Scientist: The target is a bacterial RidA family protein, with this sequence: MNSVRQFILLLSALLGTQAAVAQQLQYSNPPGLPTSKNYTQIVVTQGSRIAYISGQVSANAKGEIINKGDFRGQTKQVLENLKIALEAVGATFADVIKTTTYVVNTDAEKIGIVRDIRSQYFTSAGRSASAVDSPNPPASTYVGVQGLYDKDVLIEIEAIVALK

The starting minibinder is: SRLRLRRTLTLRLRDARGNPAIVTADEYDDLDNPDLVVYKGIVTRFDDRGRPHTKTFTMPVPR

Predicted structure:
């Protein structure tokens, strides 16, 4: 902890910058925990404002549940709704530091669907030509539940976002 | 010095003007100098035109 702060200070001096670091995100996977391309074990932020995005479900702007009985369709709609929320606070998927995914009656097929669709937003949508804004995935929790707010809601995703 | 890998870090840093830097580094315990942590890796900065400039580093740091 103290050594990382000293490292950042020394590195900034080596690069010849006079400006203090205003925001930092640290992504790490400590030894003893597994490594995955789908999530980061620990994300630490300093100098960020924090936004908490309510769990998103497969609903349109009128609050009507759409893609009933269609788990893949609902998963895509949830991520499109997260995109809307992120844009409203001037953020992208690269600024998401934690997600929690709730899936009704989860199984291996549903896990695979979520992983595939989620990667379309977190790895491609957040990338730039420089890769500056989206180098690493957020911390992540996935949990199976017996039910959500409405019997037709099959998946819900909430997010924590680090704002500049 | 003998080095024992502790972890790999990626840092996304921004200064007050929003200028980004990305750091990937291995963090080591220095087994011959236990008051030091050693960082080895690369840093990429982006100029006002968005072009990347990359440097390597090895940096011993007090704990």
């Amino acid at each position: 902890m103290n050594s990382v702060r000293q490292f950042i200070l020394l590195l900034s001096a080596l690069l010849g910058t006079q400006a203090a670091v205003a925001q930092q995100l640290q992504y790490s996977n400590p030894p003893g925990l597994p490594t995955s391309k789908n999530y980061t074990q620990i994300v630490v932020t300093q100098g960020s404002r924090i936004a908490y995005i309510s769990g998103q479900v497969s609903a349109n702007a009128k609050g009507e549940i759409i893609n009933k009985g269609d788990f893949r369709g609902q998963t895509k709609q949830v991520l499109e709704n997260l995109k809307i929320a992120l844009e409203a606070v001037g953020a992208t998927f690269a600024d998401v530091i934690k997600t929690t995914t709730y899936v009704v009656n989860t199984d291996a097929e549903k896990i695979g669907i979520v992983r595939d669709i989620r990667s379309q937003y977190f790895t491609s949508a957040g990338r730039s030509a420089s890769a500056v804004d989206s180098p690493n995935p957020p911390a992540s929790t996935y949990v199976g539940v017996q039910g959500l707010y409405d019997k037709d809601v099959l998946i819900e995703i909430e997010a924590i976002v680090a704002l500049k | 010095s003998r080095l024992r890998l502790r972890r790999t870090l990626t840092l996304r840093l921004r200064d007050a003007r929003g200028n980004p830097a990305i750091v990937t580094a291995d963090e080591y315990d220095d087994l011959d100098n236990p008051d030091l942590v050693v960082y080895k890796g690369i840093v990429t900065r982006f100029d006002d035109r968005g072009r990347p400039h990359t440097k390597t580093f090895t940096m011993p740091v007090p704990r």

Colleague: All the structures and binding effects here are computed predictions, and none is a measurement.

Scientist: The first candidate combines Leu13Phe and Ile22Thr. Binder Leu13 lies in strand 1 against the target's Ile8, Val21 and Gln24, while Ile22, in strand 2, touches target Val132. What is the expected effect?

Colleague: Binding is expected to weaken, and no reliable pose emerges. Phenylalanine may crowd the site, or threonine may give up hydrophobic contact, but the two can't be separated. We keep the starting design.

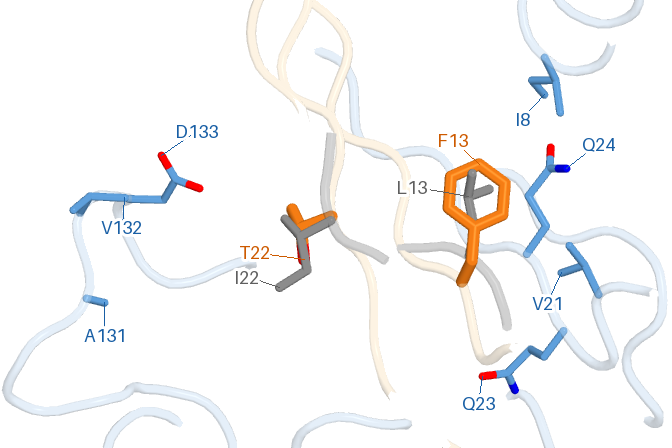
Leu13Phe and Ile22Thr near target Ile8, Val21, Gln24 and Val132, with old side chains gray, new ones orange and target residues blue. In every panel, a dashed line is a polar contact in that particular model; some don't hold up in repeat predictions, and the text doesn't count them.

Scientist: Binder Arg12 pairs its backbone with target Leu25, rests against it, and forms a salt bridge with target Asp95. Would Arg12Asp help or hurt?

Colleague: It is predicted to hurt, leaving the binder's placement uncertain. The likely reason is that an attraction to Asp95 becomes a repulsion between two acids.

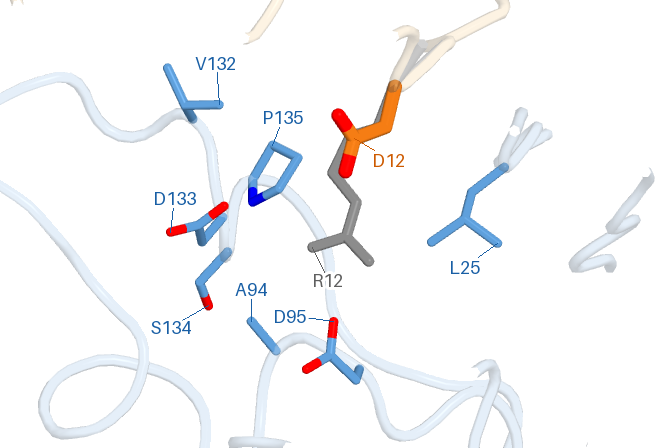
Arg12Asp laid onto the earlier design's pose, near target Leu25 and Asp95.

Scientist: Binder Leu11 contacts the target's Phe7, Ile8 and Gln26, and Val37, in strand 3, touches target Ser3. What's the likely effect of Leu11Gln with Val37Thr?

Colleague: Likely a large loss in binding, with no dependable pose. Both mutations add polarity. Glutamine seems ill suited to the oily surface of Phe7 and Ile8, though threonine may contribute too.

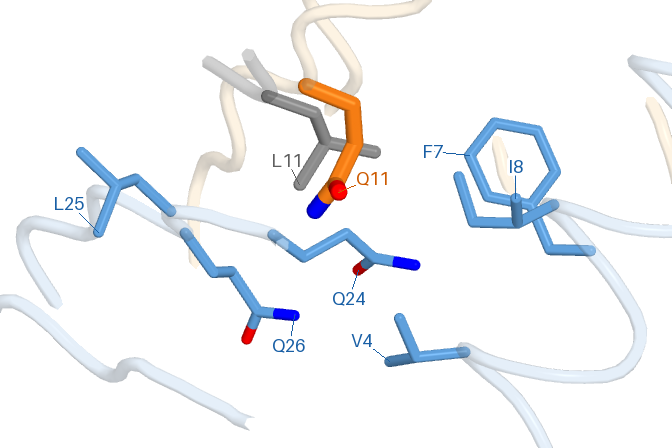
Leu11Gln among target Phe7, Ile8 and Gln26.

Scientist: What should we expect from Arg12Asn with Phe57Tyr? Binder Arg12 has that salt bridge, and Phe57, in strand 4, sits on the target's helical Phe7 and Leu11.

Colleague: Much weaker binding is expected, and the complex can't be modelled with confidence. Asparagine cannot form the salt bridge, and tyrosine brings a hydroxyl to a nonpolar patch. Either could be responsible.

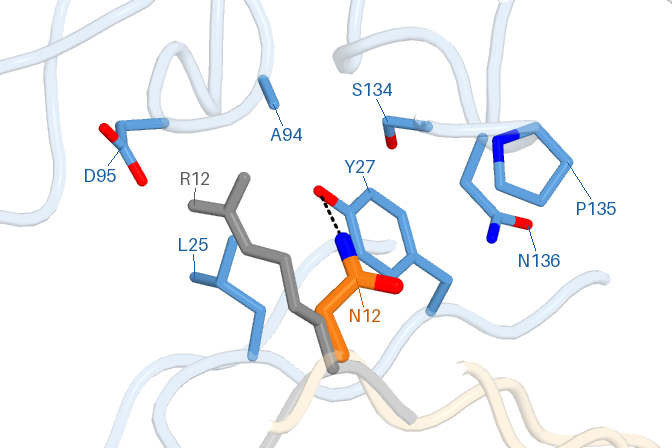
Arg12Asn near target Leu25 and Asp95.

Scientist: Would Leu11Pro with Val23Phe help or hurt? Binder Leu11 meets target Phe7, Ile8 and Gln26, while Val23, in strand 2, meets target Phe7 and Leu11.

Colleague: The prediction is that they hurt badly, with no trustworthy pose. Proline lacks a backbone NH and tends to disrupt strands, while phenylalanine may not fit in valine's space.

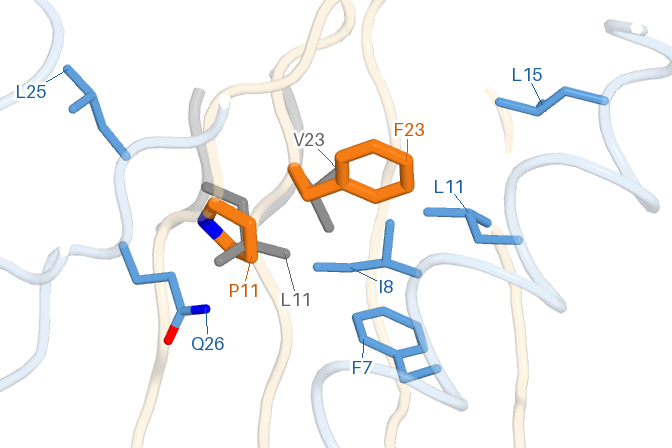
Leu11Pro and Val23Phe laid onto the earlier design's pose, near target Phe7, Ile8 and Leu11.

Scientist: Binder Thr10 makes backbone hydrogen bonds with target Tyr27 and touches both it and Asn136. What's the likely effect of Thr10Val?

Colleague: Likely a gain in binding, making this the best design so far. The pose shifts: binder Val10 still touches target Tyr27 but pairs with Leu25, and binder Thr8 takes over the pairing with Tyr27. Binder Arg12 leaves Leu25, and binder Arg7 gains a hydrogen bond to target Gln26. Valine swaps a hydroxyl for a methyl and favors strands, which may suit this new alignment.

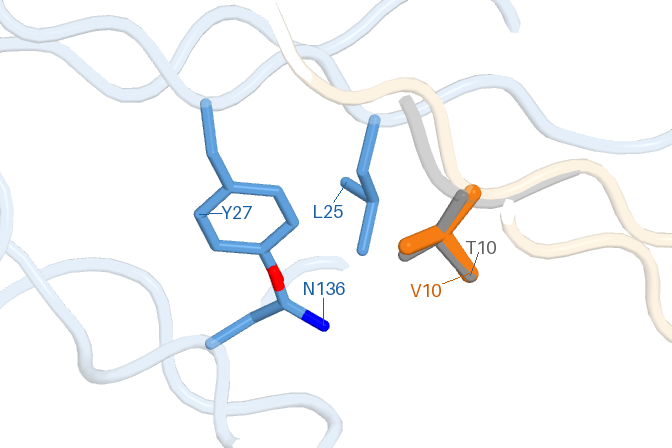
Thr10Val near target Leu25, Tyr27 and Asn136, with the old binder laid onto the new pose.

Scientist: On that design, what is expected of Glu27Trp with Met59Leu? Binder Glu27 only grazes target Ser3 and Val4, while Met59, in strand 4, lies across target Phe7, Leu10 and Leu11.

Colleague: They are expected to diminish binding. Tryptophan stays at the fringe, and leucine loses target Leu10, perhaps lacking methionine's flexible reach. Binder Arg7 also lets go of target Gln26. New contacts with target Ala19 and Ala20 apparently don't compensate.

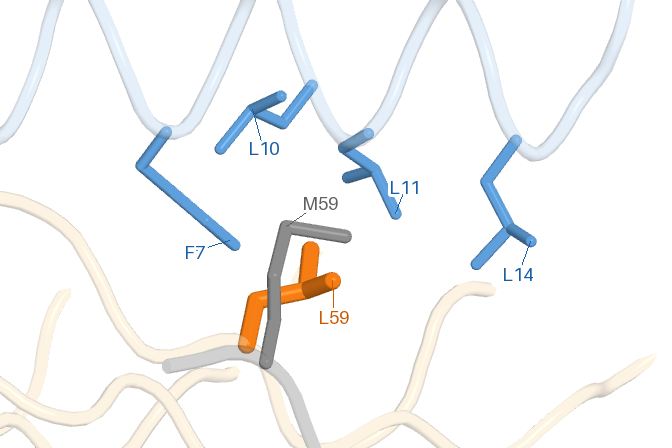
Met59Leu against target Phe7, Leu10, Leu11 and Leu14.

Scientist: Binder Val10 pairs with target Leu25 and touches Tyr27. Binder Arg12 now pairs with target Ala22 and Gln23, close to the like-charged Lys164. Would Val10Thr with Arg12Asn help or hurt?

Colleague: They are predicted to hurt greatly, and no clear pose remains. This undoes the valine's gain, and asparagine is a poorer strand former than arginine. Both candidates containing Arg12Asn fare badly, but neither tests it alone.

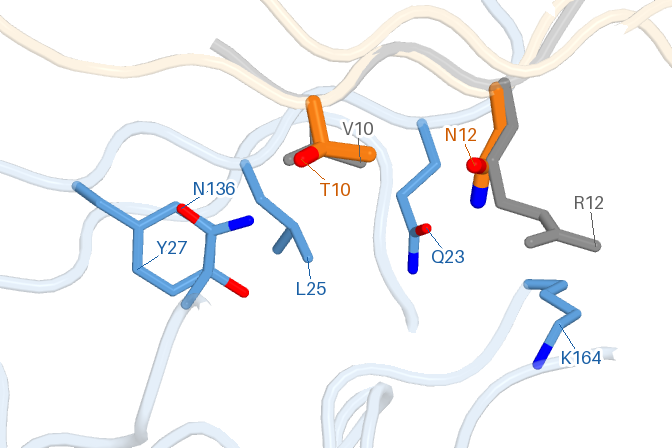
Arg12Asn and Val10Thr laid onto the earlier design's pose, near target Gln23, Leu25, Tyr27 and Lys164.

Scientist: What's the likely effect of Leu9Ser? Binder Leu9, in strand 1, touches target Val4 and Gln26.

Colleague: Likely a large loss in binding. Serine only brushes the target's strand, binder Arg7 loses target Gln26, and binder Met59 loses target Leu11. Leucine's nonpolar bulk probably helps seat the binder against both helix and strand.

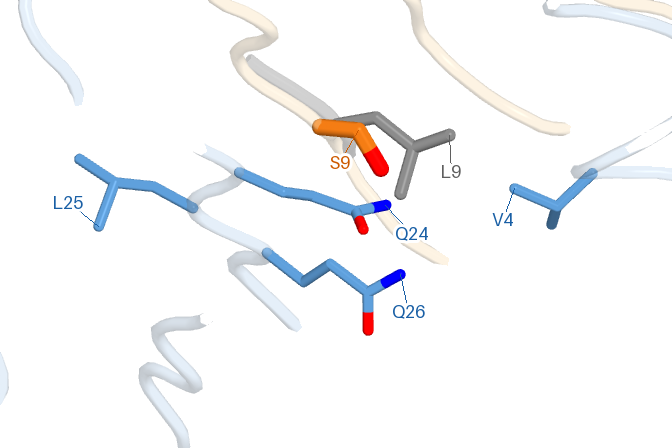
Leu9Ser near target Val4, Gln24, Leu25 and Gln26.

Scientist: Binder Tyr39, in strand 3, hydrogen-bonds to target Ser3 and the backbone of Val4, and leans on Ser3 and Phe7. What is the expected effect of Tyr39Arg?

Colleague: Binding is expected to fall sharply, with no convincing pose. Tyrosine offers a ring for Phe7 and a hydroxyl for the start of the helix. A flexible, charged arginine presumably can't fill both roles.

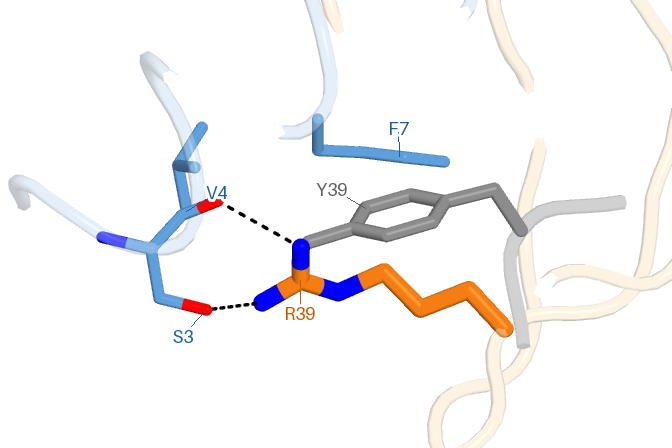
Tyr39Arg beside target Ser3, Val4 and Phe7.

Scientist: Would Thr44Ile with Arg45Gln help or hurt? In binder strand 3, Thr44 skims target Ala131, and Arg45 hydrogen-bonds to the backbone of target Leu15.

Colleague: Neither, really, by the prediction. Isoleucine settles on target Ala131 and Val132, and glutamine touches Leu15 without the hydrogen bond. The effects may be small or may cancel. Neither mutation is kept.

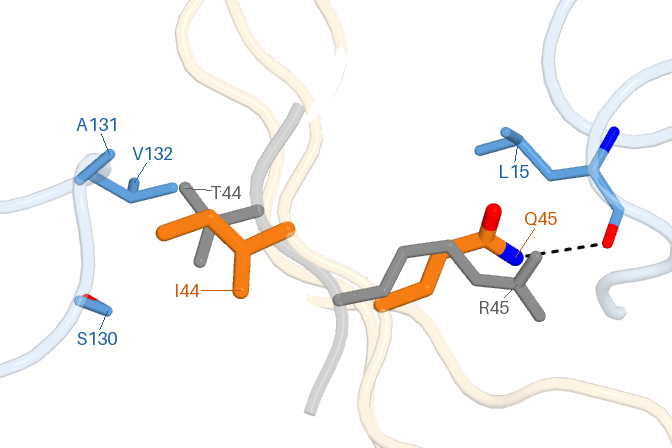
Thr44Ile and Arg45Gln near target Leu15, Ala131 and Val132.

Scientist: Binder Leu13 rests on target Val21, and Pro62 hardly reaches target Ser3 and Gln6. What's the likely effect of Leu13Met with Pro62Val?

Colleague: Likely no real change in binding. Methionine keeps Val21 and adds target Leu15, while valine makes no lasting contact. Other contacts come and go, so this looks like an even trade, and it isn't carried forward.

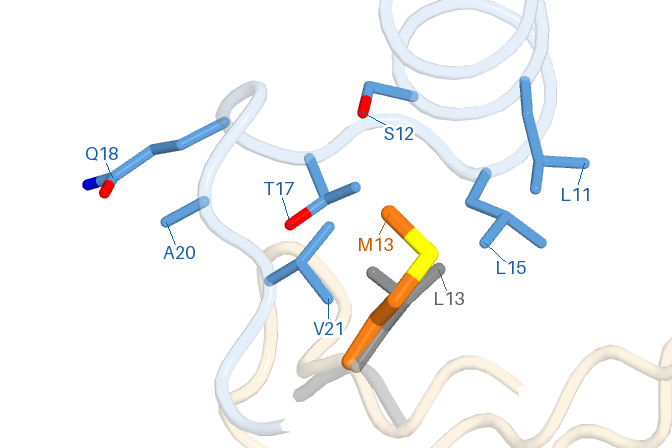
Leu13Met near target Leu15 and Val21.

Scientist: What is expected from Asp15Glu with Thr24Ile? Binder Asp15, at the end of strand 1, touches target Thr17, and Thr24, in strand 2, is only faintly in contact with target Asn136.

Colleague: They are expected to enhance binding, giving a new best design so far. Glutamate keeps Thr17, and isoleucine just grazes target Asp133 and Pro135. The backbone pairing grows, however, joining binder Arg14 to target Ala20 and binder Ala16 to target Gln18. Both new residues are better strand formers, which may explain it, but neither can take sole credit.

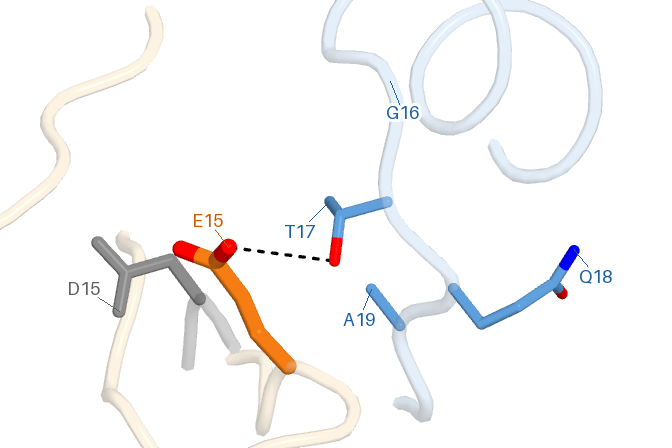
Asp15Glu beside target Thr17, Gln18 and Ala19.

Scientist: From there, would Glu15Leu with Ala25Met help or hurt? Binder Glu15 touches target Thr17, and Ala25, in strand 2, touches target Phe7.

Colleague: They are predicted to help, and this becomes the best design so far. Leucine contacts both Thr17 and target Ala19, methionine stays on Phe7, and binder Arg17 gains a backbone hydrogen bond to Thr17. Some packing on target Val4, Ile8 and Tyr27 disappears. Larger nonpolar surfaces plausibly suit these uncharged sites, though each mutation's share is unknown.

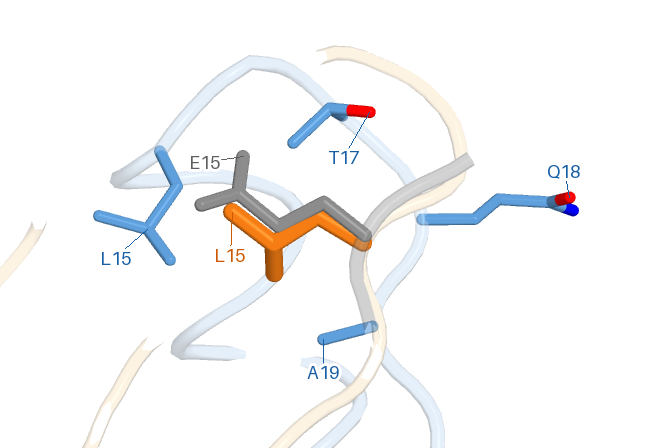
Glu15Leu beside target Thr17 and Ala19.

Scientist: Binder Val10 now both pairs with target Leu25 and lies against it. What's the likely effect of Val10Asp?

Colleague: Likely a loss in binding. The backbone pairing survives, but the packing on Leu25 goes. Together with the threonine comparison, that suggests this position prefers a nonpolar strand former. Valine stays.

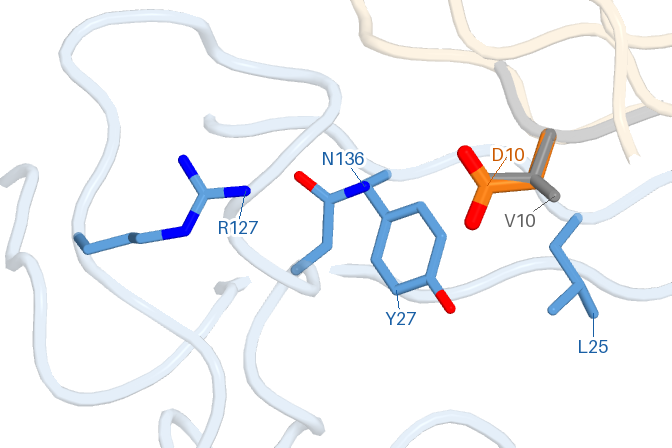
Val10Asp near target Leu25, Tyr27 and Asn136.

Scientist: What is the expected effect of Arg45Ser? Binder Arg45 touches target Leu15 and hydrogen-bonds to its backbone.

Colleague: It is expected to have essentially no effect. Serine has no steady contact, and the binder's loop loosens from target Thr17 and Gln18, but binder Val43 picks up target Leu15 and Met59 picks up target Leu14. As with glutamine here, the hydrogen bond seems dispensable. The design is unchanged.

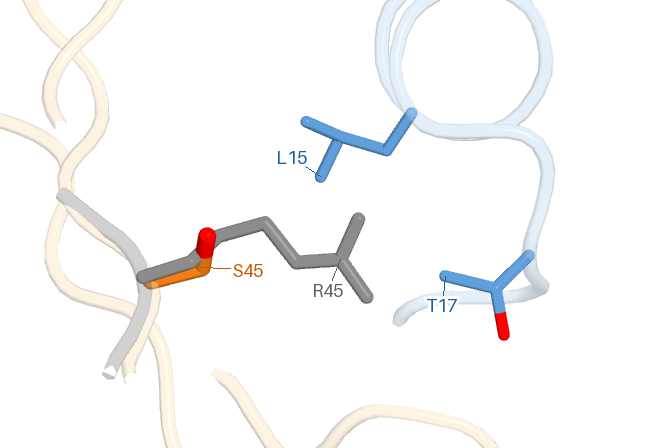
Arg45Ser near target Leu15 and Thr17.

Scientist: Would Arg63Leu help or hurt? Arg63 ends the binder and scarcely meets target Asn2 and Ser3.

Colleague: The prediction says neither. Leucine finds no stable partner, probably because this tail is peripheral. Packing on target Leu25 and Val132 is lost elsewhere without evident cost. Arginine stays.

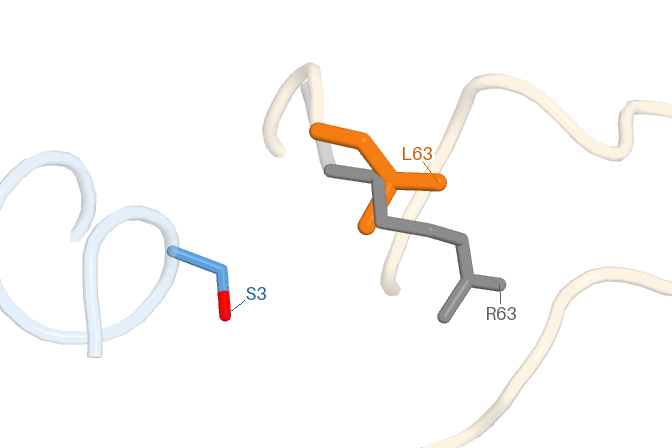
Arg63Leu near target Ser3.

Scientist: Binder Arg7 hydrogen-bonds to target Gln26 and touches it and Ser28, while Ile42, in strand 3, lightly brushes target Ala131. What's the likely effect of Arg7Gln with Ile42Thr?

Colleague: Likely no real change in binding. Glutamine keeps only Ser28, and threonine has no consistent contact. The Gln26 hydrogen bond therefore appears to matter little, and these mutations aren't kept.

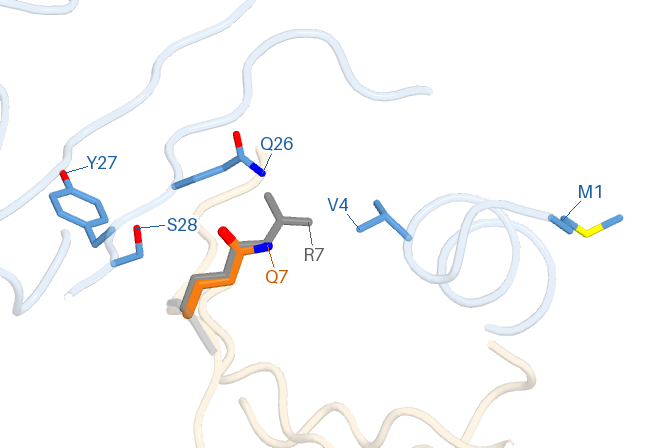
Arg7Gln near target Gln26 and Ser28.

Scientist: Which design comes out best overall?

Colleague: The one carrying Thr10Val, Asp15Leu, Thr24Ile and Ala25Met relative to the start. It is predicted to bind far better, with a confidently modelled interface. Its sequence is: SRLRLRRTLVLRLRLARGNPAIVIMDEYDDLDNPDLVVYKGIVTRFDDRGRPHTKTFTMPVPR

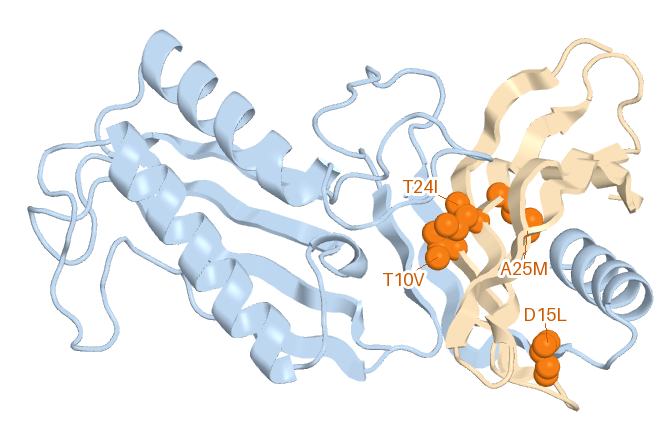
The whole final complex, with the target pale blue, the binder pale orange and side chains that differ from the start as orange spheres.

Scientist: So what does this target want from a binder?

Colleague: The predictions favor a long run of backbone pairing, with binder residues 8 to 16 running along the target from Tyr27 back to Gln18. Nonpolar side chains suit binder positions 9 and 10, with leucine near target Gln26 and valine on Leu25. Leucine at 15, isoleucine at 24 and methionine at 25 are also favored, although each arrives with another mutation.

They also favor covering the target's helix around Phe7. Binder Tyr39 supplies a ring and hydrogen bonds, supported by hydrophobic Val23, Met25, Phe57 and Met59. Binder Leu11 and Arg12 look worth keeping, since every candidate replacing them does worse, though only Arg12Asp is isolated, and that in the original pose.

The predictions argue against serine at 9, aspartate at 10 and arginine at 39, and, less directly, against proline in the pairing strand. Binder positions 7, 42, 44, 45, 62 and 63 appear tolerant of the changes tried, and offer no predicted gain.